# Interface mutations in a minibinder against BH0655

A leucine lying on a helix between a glycine and a run of glutamates marked the binding site on BH0655, an uncharacterized HTH-type transcriptional regulator from Halalkalibacterium halodurans. Nothing here was measured: all structures and outcomes are computed predictions.

Target sequence: MSMAEYKGKVKNIQDTPFGYTLSLIGGKWKMVIIYLLAEDQPIRFKELKRQIGTITYKTLSSQLKELEADGLVKRKEYPQVPPKVEYSLTDKAGTLLPILEELCEWGVKNQNN

Starting binder, 84 residues: SLLKANLKEFKISKAALFRIQNSKSPEEALRIIAEARSAMEKAIEEEVGGDPKAKKTAEESARAALRIQVRRLNDVFGTNYVLN

Modelled complex:
């Protein structure tokens, strides 16, 4: 569904389909996390942090908790020594991948102009 | 599963886009897209062939990816091909 097909009355942008999407994946890091998980899952916290590079431990932890709460990321903890925690995408997040590819294509066309 | 189908489609499309960017002709790029389409169709059947709702969703994702590939071809070669 495109914004052109949206016909509901809107009191503010947060009540639109676009606003819903931003509530789930908006901000600096969530789409980056989803993109990297699509390439390399299941993955441990430290390796995900390493691949992103510039994110702090605190920020990555909070972003992952939000993504899990929103049903986009699955966290699996293994009862072993040392403890192992891995992250992967859910089916819901998988349906976002073509949208992320469109964003990447826009970047390809625009990053050298 | 639907996730596995979507992940396979995503990876197939990324590889195809790289190959299209480096292809020498529109004809070569069209063959790359045909190969990606076939690979995605196979992945969909393998991963969600027994689930009509998931299959429809995966097919929609594959078509979106193929549209991007055709657009990349047109951008590289200055052409006006359309998907289908």

On binder helix 1, Phe10 lay against that leucine, target Leu97. Binder helix 3 faced target Glu101, Glu102, Glu105 and Lys109. Each variant was made from, and compared with, the best design so far, called the baseline.

## Phenylalanine 10 to tyrosine and alanine 64 to glycine

Binder Phe10 rested against target Tyr35, Ala38 and Leu97, while Ala64 in helix 3 grazed target Pro98. Carrying both mutations, the design was predicted to bind more weakly than the baseline. Tyr10 hydrogen-bonded to target Glu39 and traded Tyr35 for Glu101, Gly64 made no steady contact, and binder Asp75 lost its salt bridge to target Lys109. Glycine may have loosened the helix, but the two effects were not separated.

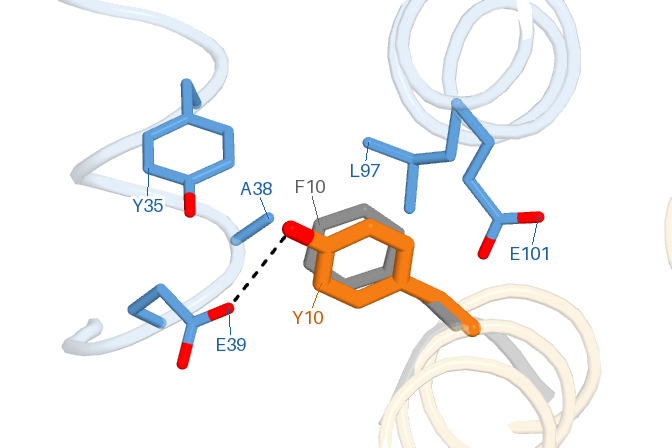
Phenylalanine 10 (gray) to tyrosine (orange), with target Tyr35, Ala38, Glu39, Leu97 and Glu101 in blue. Each close-up shows one of several predicted models, with close polar atoms joined by dashes; the text counts only contacts that most of the models share.

## Asparagine 6 to leucine and alanine 34 to aspartate

Asn6, in binder helix 1, hydrogen-bonded to the backbone of target Gly94; Ala34 in helix 2 had no stable target contact. What the pair produced was tighter predicted binding, and it became the baseline. Leu6 lay against target Gly94 and Thr95, while Asp34 stayed off the interface. Nonpolar cover over the glycine plausibly helped, although neither mutation was tested alone.

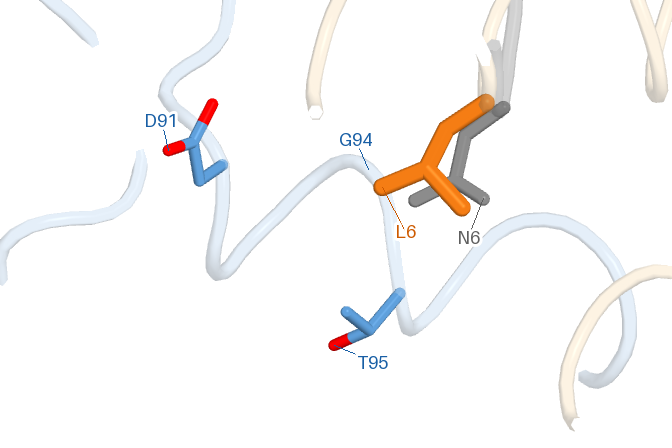
Asparagine 6 to leucine, with target Asp91, Gly94 and Thr95.

## Phenylalanine 10 to tyrosine alongside Leu6

In the new baseline, Phe10 still touched target Tyr35, Ala38 and Leu97. For predicted binding, tyrosine alone was inconsequential, and it was not kept. It hydrogen-bonded to target Glu39 and reached Glu101 but left Tyr35, changes that may have cancelled out.

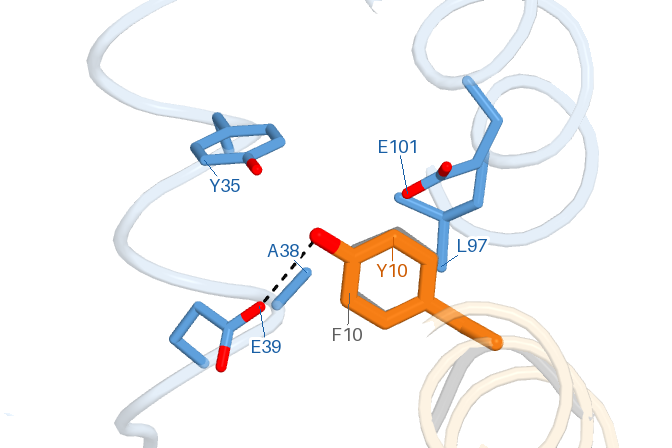
Phenylalanine 10 to tyrosine, with target Tyr35, Glu39 and Glu101.

## Leucine 6 to methionine

Binder Leu6 covered target Gly94 and Thr95. With methionine there, the design was predicted to be a stronger binder and became the baseline. Met6 kept those contacts and added target Asp91, suggesting that a longer, flexible side chain followed this helical surface better.

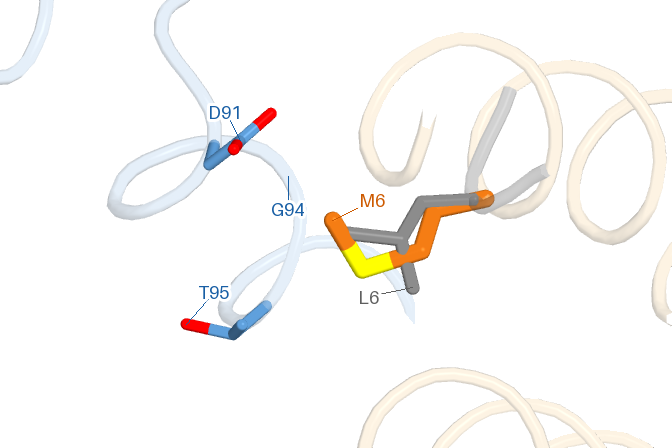
Leucine 6 to methionine, with target Asp91, Gly94 and Thr95.

## Phenylalanine 10 to tyrosine alongside Met6

Tyrosine again replaced the Phe10 that met target Tyr35, Ala38 and Leu97. The result was weaker modelled binding, so the baseline stood. The hydrogen bond to target Glu39 returned and Tyr35 was lost again, now without a Glu101 contact. The hydroxyl seemed at best to repay the packing it displaced.

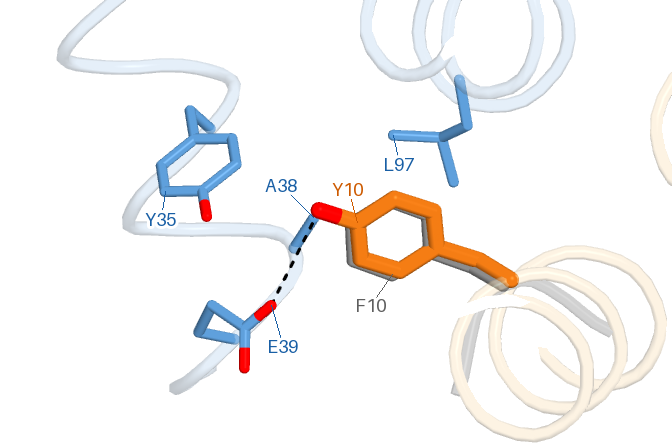
Phenylalanine 10 to tyrosine, with target Tyr35, Ala38, Glu39 and Leu97.

## Phenylalanine 10 to arginine

Arginine took the place of the binder ring lying among target Tyr35, Ala38 and Leu97. For predicted binding, this was very harmful, and the binder could not be placed reliably. The largely nonpolar patch probably could not accommodate a charge, even with target Glu39 nearby.

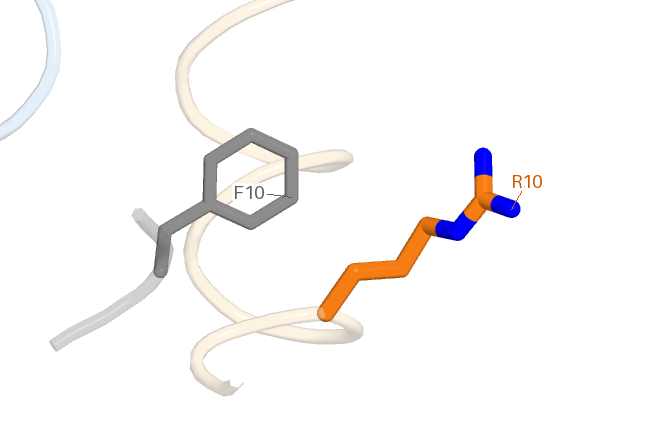
Phenylalanine 10 to arginine, with the old binder overlaid on the new pose and no target residue near enough to draw.

## Isoleucine 68 to valine

Ile68, in binder helix 3, sat among target Glu101, Glu102 and Glu105. Carrying valine, the design was expected to bind no differently, and isoleucine stayed. Val68 touched the same glutamates, so the missing methyl group appeared dispensable.

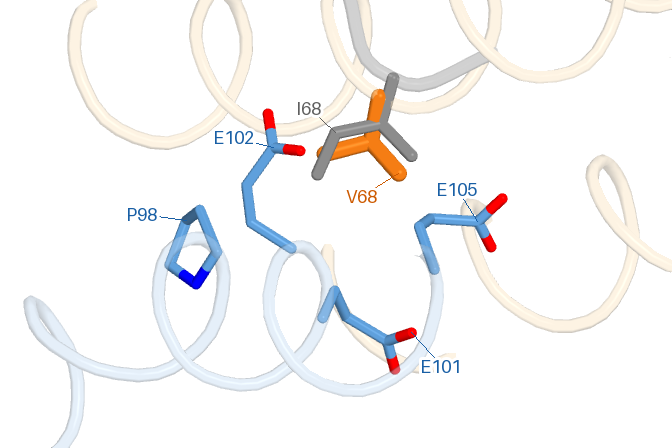
Isoleucine 68 to valine, with target Glu101, Glu102 and Glu105.

## Leucine 3 to valine

Early in binder helix 1, Leu3 touched target Leu89 and hydrogen-bonded through its backbone to target Asp91. The mutation left computed binding essentially unaltered and was not retained. Val3 preserved these interactions and also rested against target Thr90 and Asp91. A bond made by the backbone may explain the tolerance.

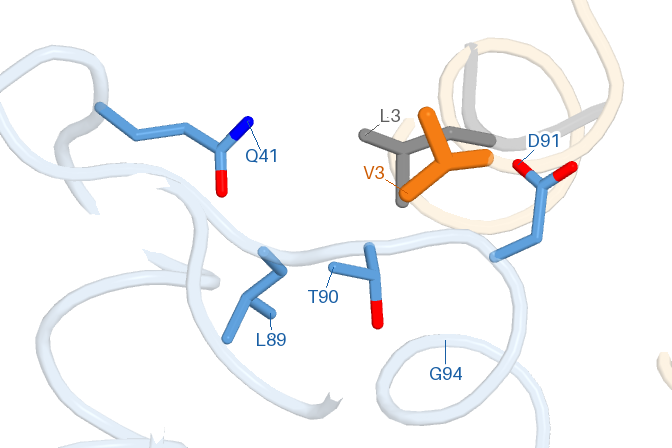
Leucine 3 to valine, with target Leu89, Thr90 and Asp91.

## Leucine 17 to lysine and aspartate 75 to tyrosine

Binder Leu17 in helix 1 touched target Glu101, and Asp75 in helix 3 formed a salt bridge with target Lys109. Together, the mutations were harmful to predicted binding. Lys17 paired with target Glu105, while Tyr75 merely leaned on Lys109. The new salt bridge may not have made up for the lost interactions, but either mutation could have been responsible.

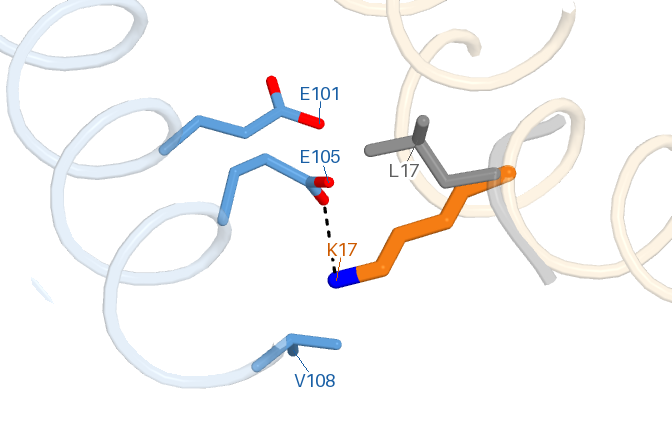
Leucine 17 to lysine, with target Glu101, Glu105 and Val108.

## Isoleucine 68 to serine and arginine 72 to histidine

In binder helix 3, Ile68 lay across the target glutamates and Arg72 formed a salt bridge with target Glu105. With both replaced, the design was predicted to be a far weaker binder. Ser68 hydrogen-bonded to target Glu102, and His72 to Glu105. These bonds were apparently poor substitutes for packing and charge pairing, though each mutation's share was unresolved.

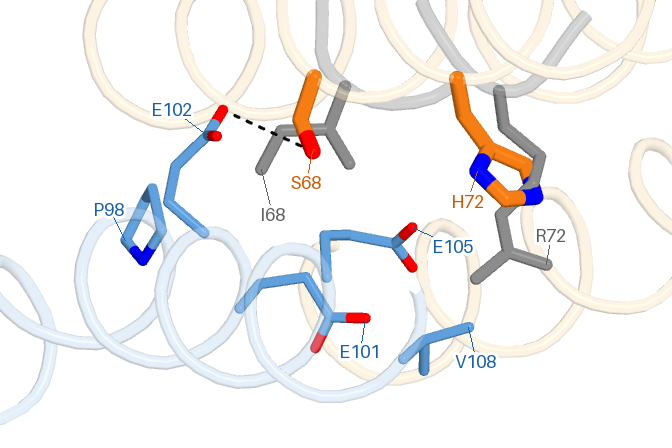
Isoleucine 68 to serine and arginine 72 to histidine, with target Glu101, Glu102 and Glu105.

## Isoleucine 68 to lysine

This mutation put a positive charge where Ile68 met target Glu101, Glu102 and Glu105. What it produced was much weaker predicted binding, with no dependable model of the complex. Despite its acidic surroundings, the position probably needed compact packing against the carbon portions of the glutamates.

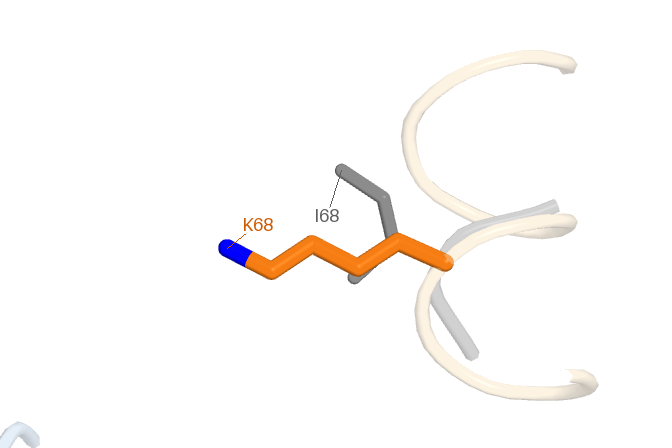
Isoleucine 68 to lysine, with the old binder overlaid on the new pose and no target residue within drawing range.

## Methionine 6 to lysine and phenylalanine 10 to methionine

Binder Met6 spanned target Asp91, Gly94 and Thr95, and Phe10 met target Tyr35, Ala38 and Leu97. For modelled binding, the pair was severely harmful, leaving the binder's placement uncertain. Adding a charge and removing a ring may have disrupted the nonpolar face of helix 1; neither change was isolated.

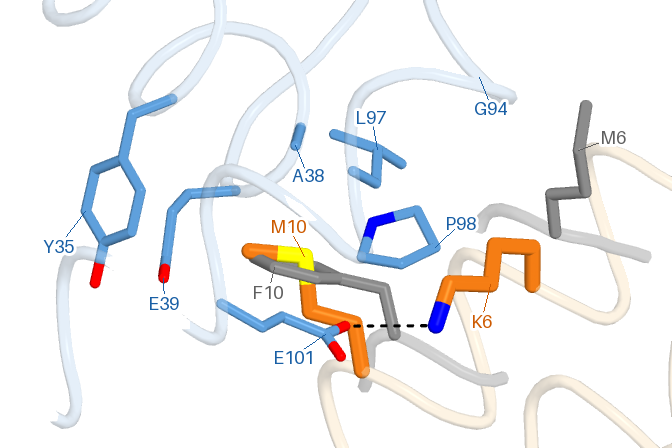
Methionine 6 to lysine and phenylalanine 10 to methionine, with target Tyr35, Ala38, Gly94 and Leu97.

## Serine 61 to glycine

Ser61, in binder helix 3, only brushed target Pro98. Carrying glycine, the design was expected to bind more weakly than the baseline. Gly61 remained marginal, but binder Ala64 lost target Pro98, and Met6 shifted toward that proline from target Asp91 and Thr95. A more flexible helix might have unsettled the neighbouring packing.

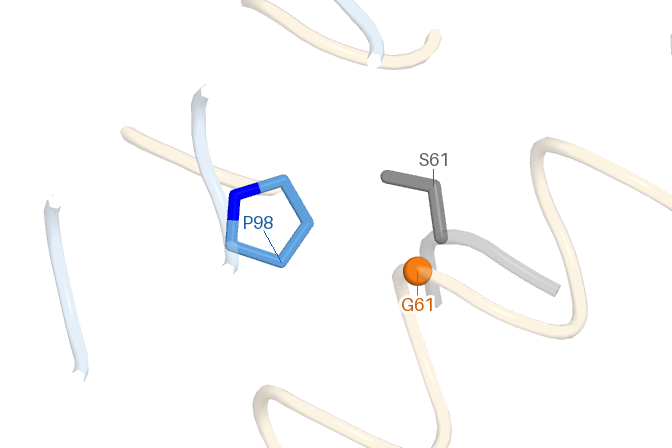
Serine 61 to glycine, with target Pro98.

## Isoleucine 68 to methionine

An unbranched nonpolar residue replaced Ile68 against target Glu101, Glu102 and Glu105. It produced far weaker computed binding. Met68 touched the same residues, although binder Leu17 and Ala64 lost target Glu101 and Pro98, respectively. The contacts hardly explained so large a loss, but the tolerance of valine suggested that a compact, beta-branched shape mattered.

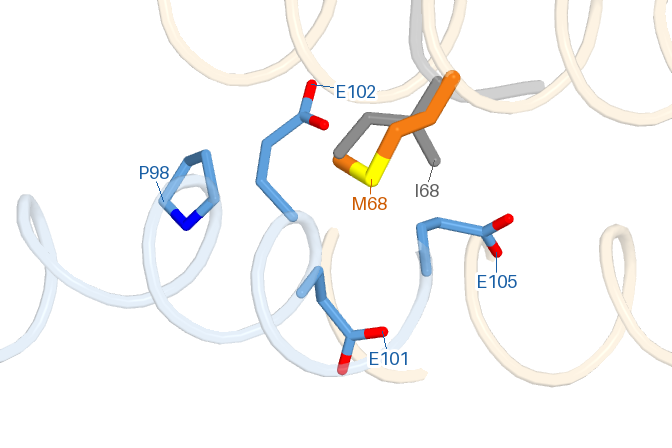
Isoleucine 68 to methionine, with target Pro98, Glu101, Glu102 and Glu105.

## Serine 38 to aspartate

Ser38, in binder helix 2, had no persistent contact with the target. For predicted binding, aspartate was inconsequential, and the baseline stood. Asp38 also stayed off the interface, presumably leaving its charge little to act on.

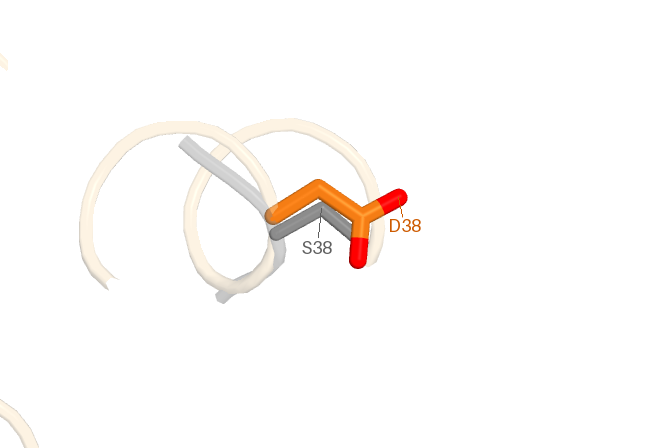
Serine 38 to aspartate, with no target residue near enough to draw.

## Leucine 2 to histidine

Leu2, at the start of binder helix 1, rested on target Asp91. With histidine, the design was predicted to be a much weaker binder. His2 touched target Thr95 and hydrogen-bonded to the Asp91 backbone, but Asp91 lost its bond to the binder's Leu3 backbone and its contact with Met6. The new polar interactions probably displaced a more favorable arrangement.

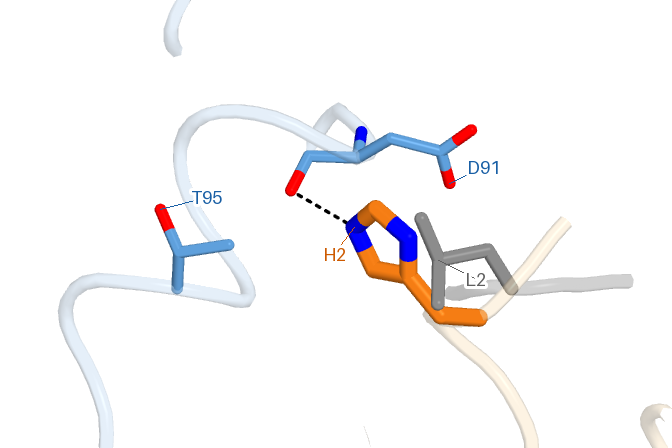
Leucine 2 to histidine, with target Asp91 and Thr95.

## Arginine 19 to glutamine

Arg19 lay in binder helix 1 without steadily engaging the target. Replacing it left modelled binding about the same, and arginine was retained. Gln19 found no target partner either, consistent with a position outside the interface.

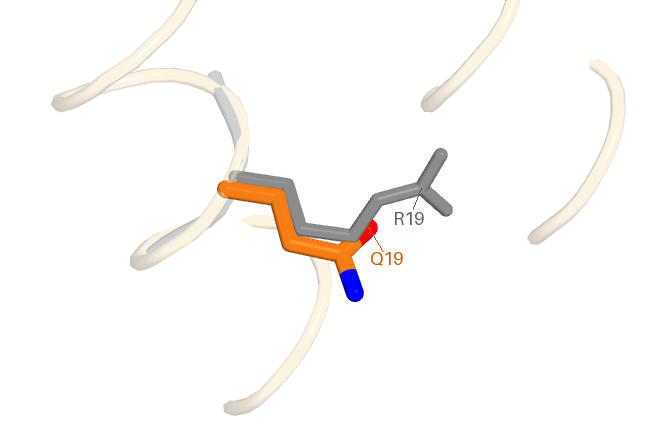
Arginine 19 to glutamine, with no target residue within drawing range.

## Alanine 65 to tyrosine

Ala65, in binder helix 3, made only glancing contact with target Glu101. For predicted binding, tyrosine was beneficial, and this variant became the baseline. Tyr65 settled against target Leu97 and Pro98, while binder Phe10 gained target Glu39. The ring likely covered nonpolar surface that alanine could not reach.

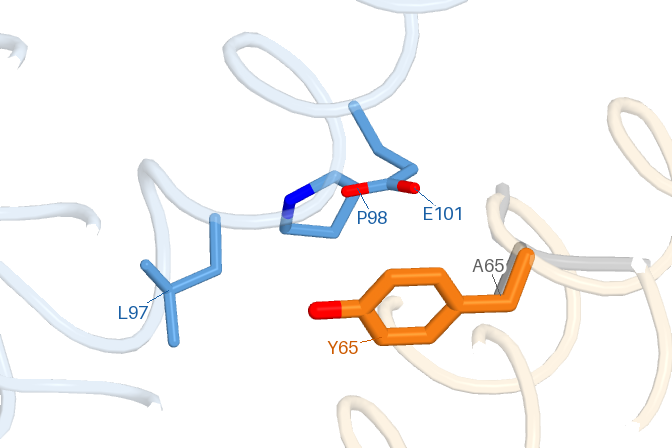
Alanine 65 to tyrosine, with target Leu97, Pro98 and Glu101.

## Tyrosine 65 to tryptophan

This mutation enlarged the binder ring lying on target Leu97 and Pro98. Carrying tryptophan, the design was predicted to bind far more weakly, so tyrosine stayed. No trustworthy pose emerged; the indole was perhaps too bulky for a space that suited tyrosine.

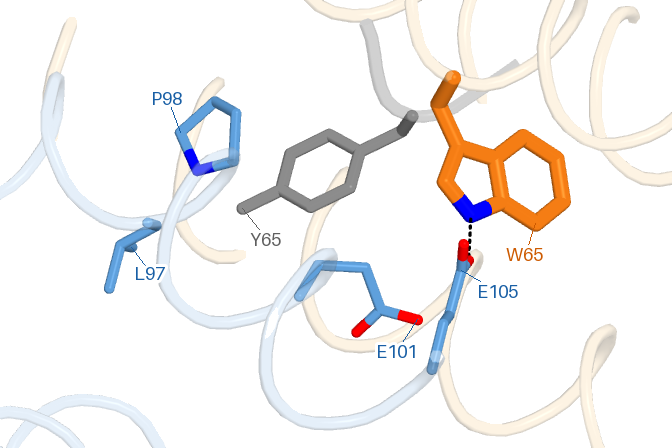
Tyrosine 65 to tryptophan, with target Leu97, Pro98, Glu101 and Glu105.

## The resulting design

The best design carried asparagine 6 to methionine (by way of leucine), alanine 34 to aspartate and alanine 65 to tyrosine. It was predicted to bind far better than the starting design, and its interface was modelled with confidence.

Final sequence: SLLKAMLKEFKISKAALFRIQNSKSPEEALRIIDEARSAMEKAIEEEVGGDPKAKKTAEESARAYLRIQVRRLNDVFGTNYVLN

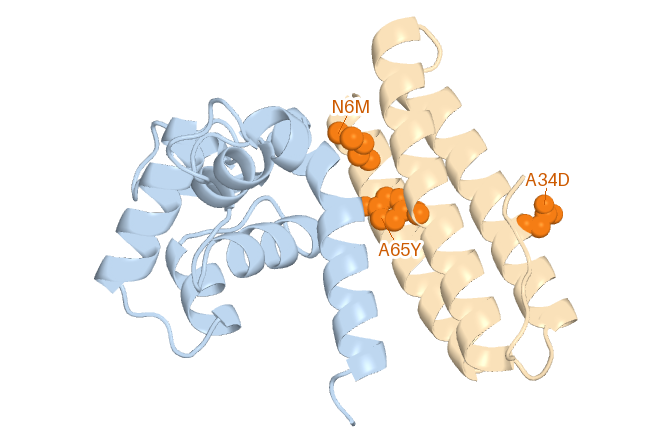
The final complex, with the target pale blue, the binder pale orange and side chains that differ from the start as orange spheres.

## What the target wanted from a binder

The predictions favored closely fitted nonpolar packing around target Leu97. Binder Phe10 connected that leucine with target Tyr35 and Ala38, Tyr65 covered it together with target Pro98, and Met6 lay over target Asp91, Gly94 and Thr95. Among the target glutamates, they favored a compact, beta-branched residue at binder position 68, either isoleucine or valine. Near target Asp91, leucine was preferred to histidine at position 2, while position 3 accepted leucine or valine with its backbone hydrogen bond intact.

Salt bridges bordered this packing, joining binder Lys14, Arg71, Arg72 and Asp75 to target Glu39, Glu102, Glu105 and Lys109, respectively, although none was tested alone. Asp34 had no demonstrated benefit of its own, and mutations at noncontacting positions 19 and 38 made little difference.

The predictions disfavored positive charge at binder positions 10 and 68, however acidic the surroundings, as well as methionine at 68, tryptophan at 65 and glycine at 61. Tyrosine at 10 was neutral at best. Variants that gained a hydrogen bond while giving up established packing never improved predicted binding.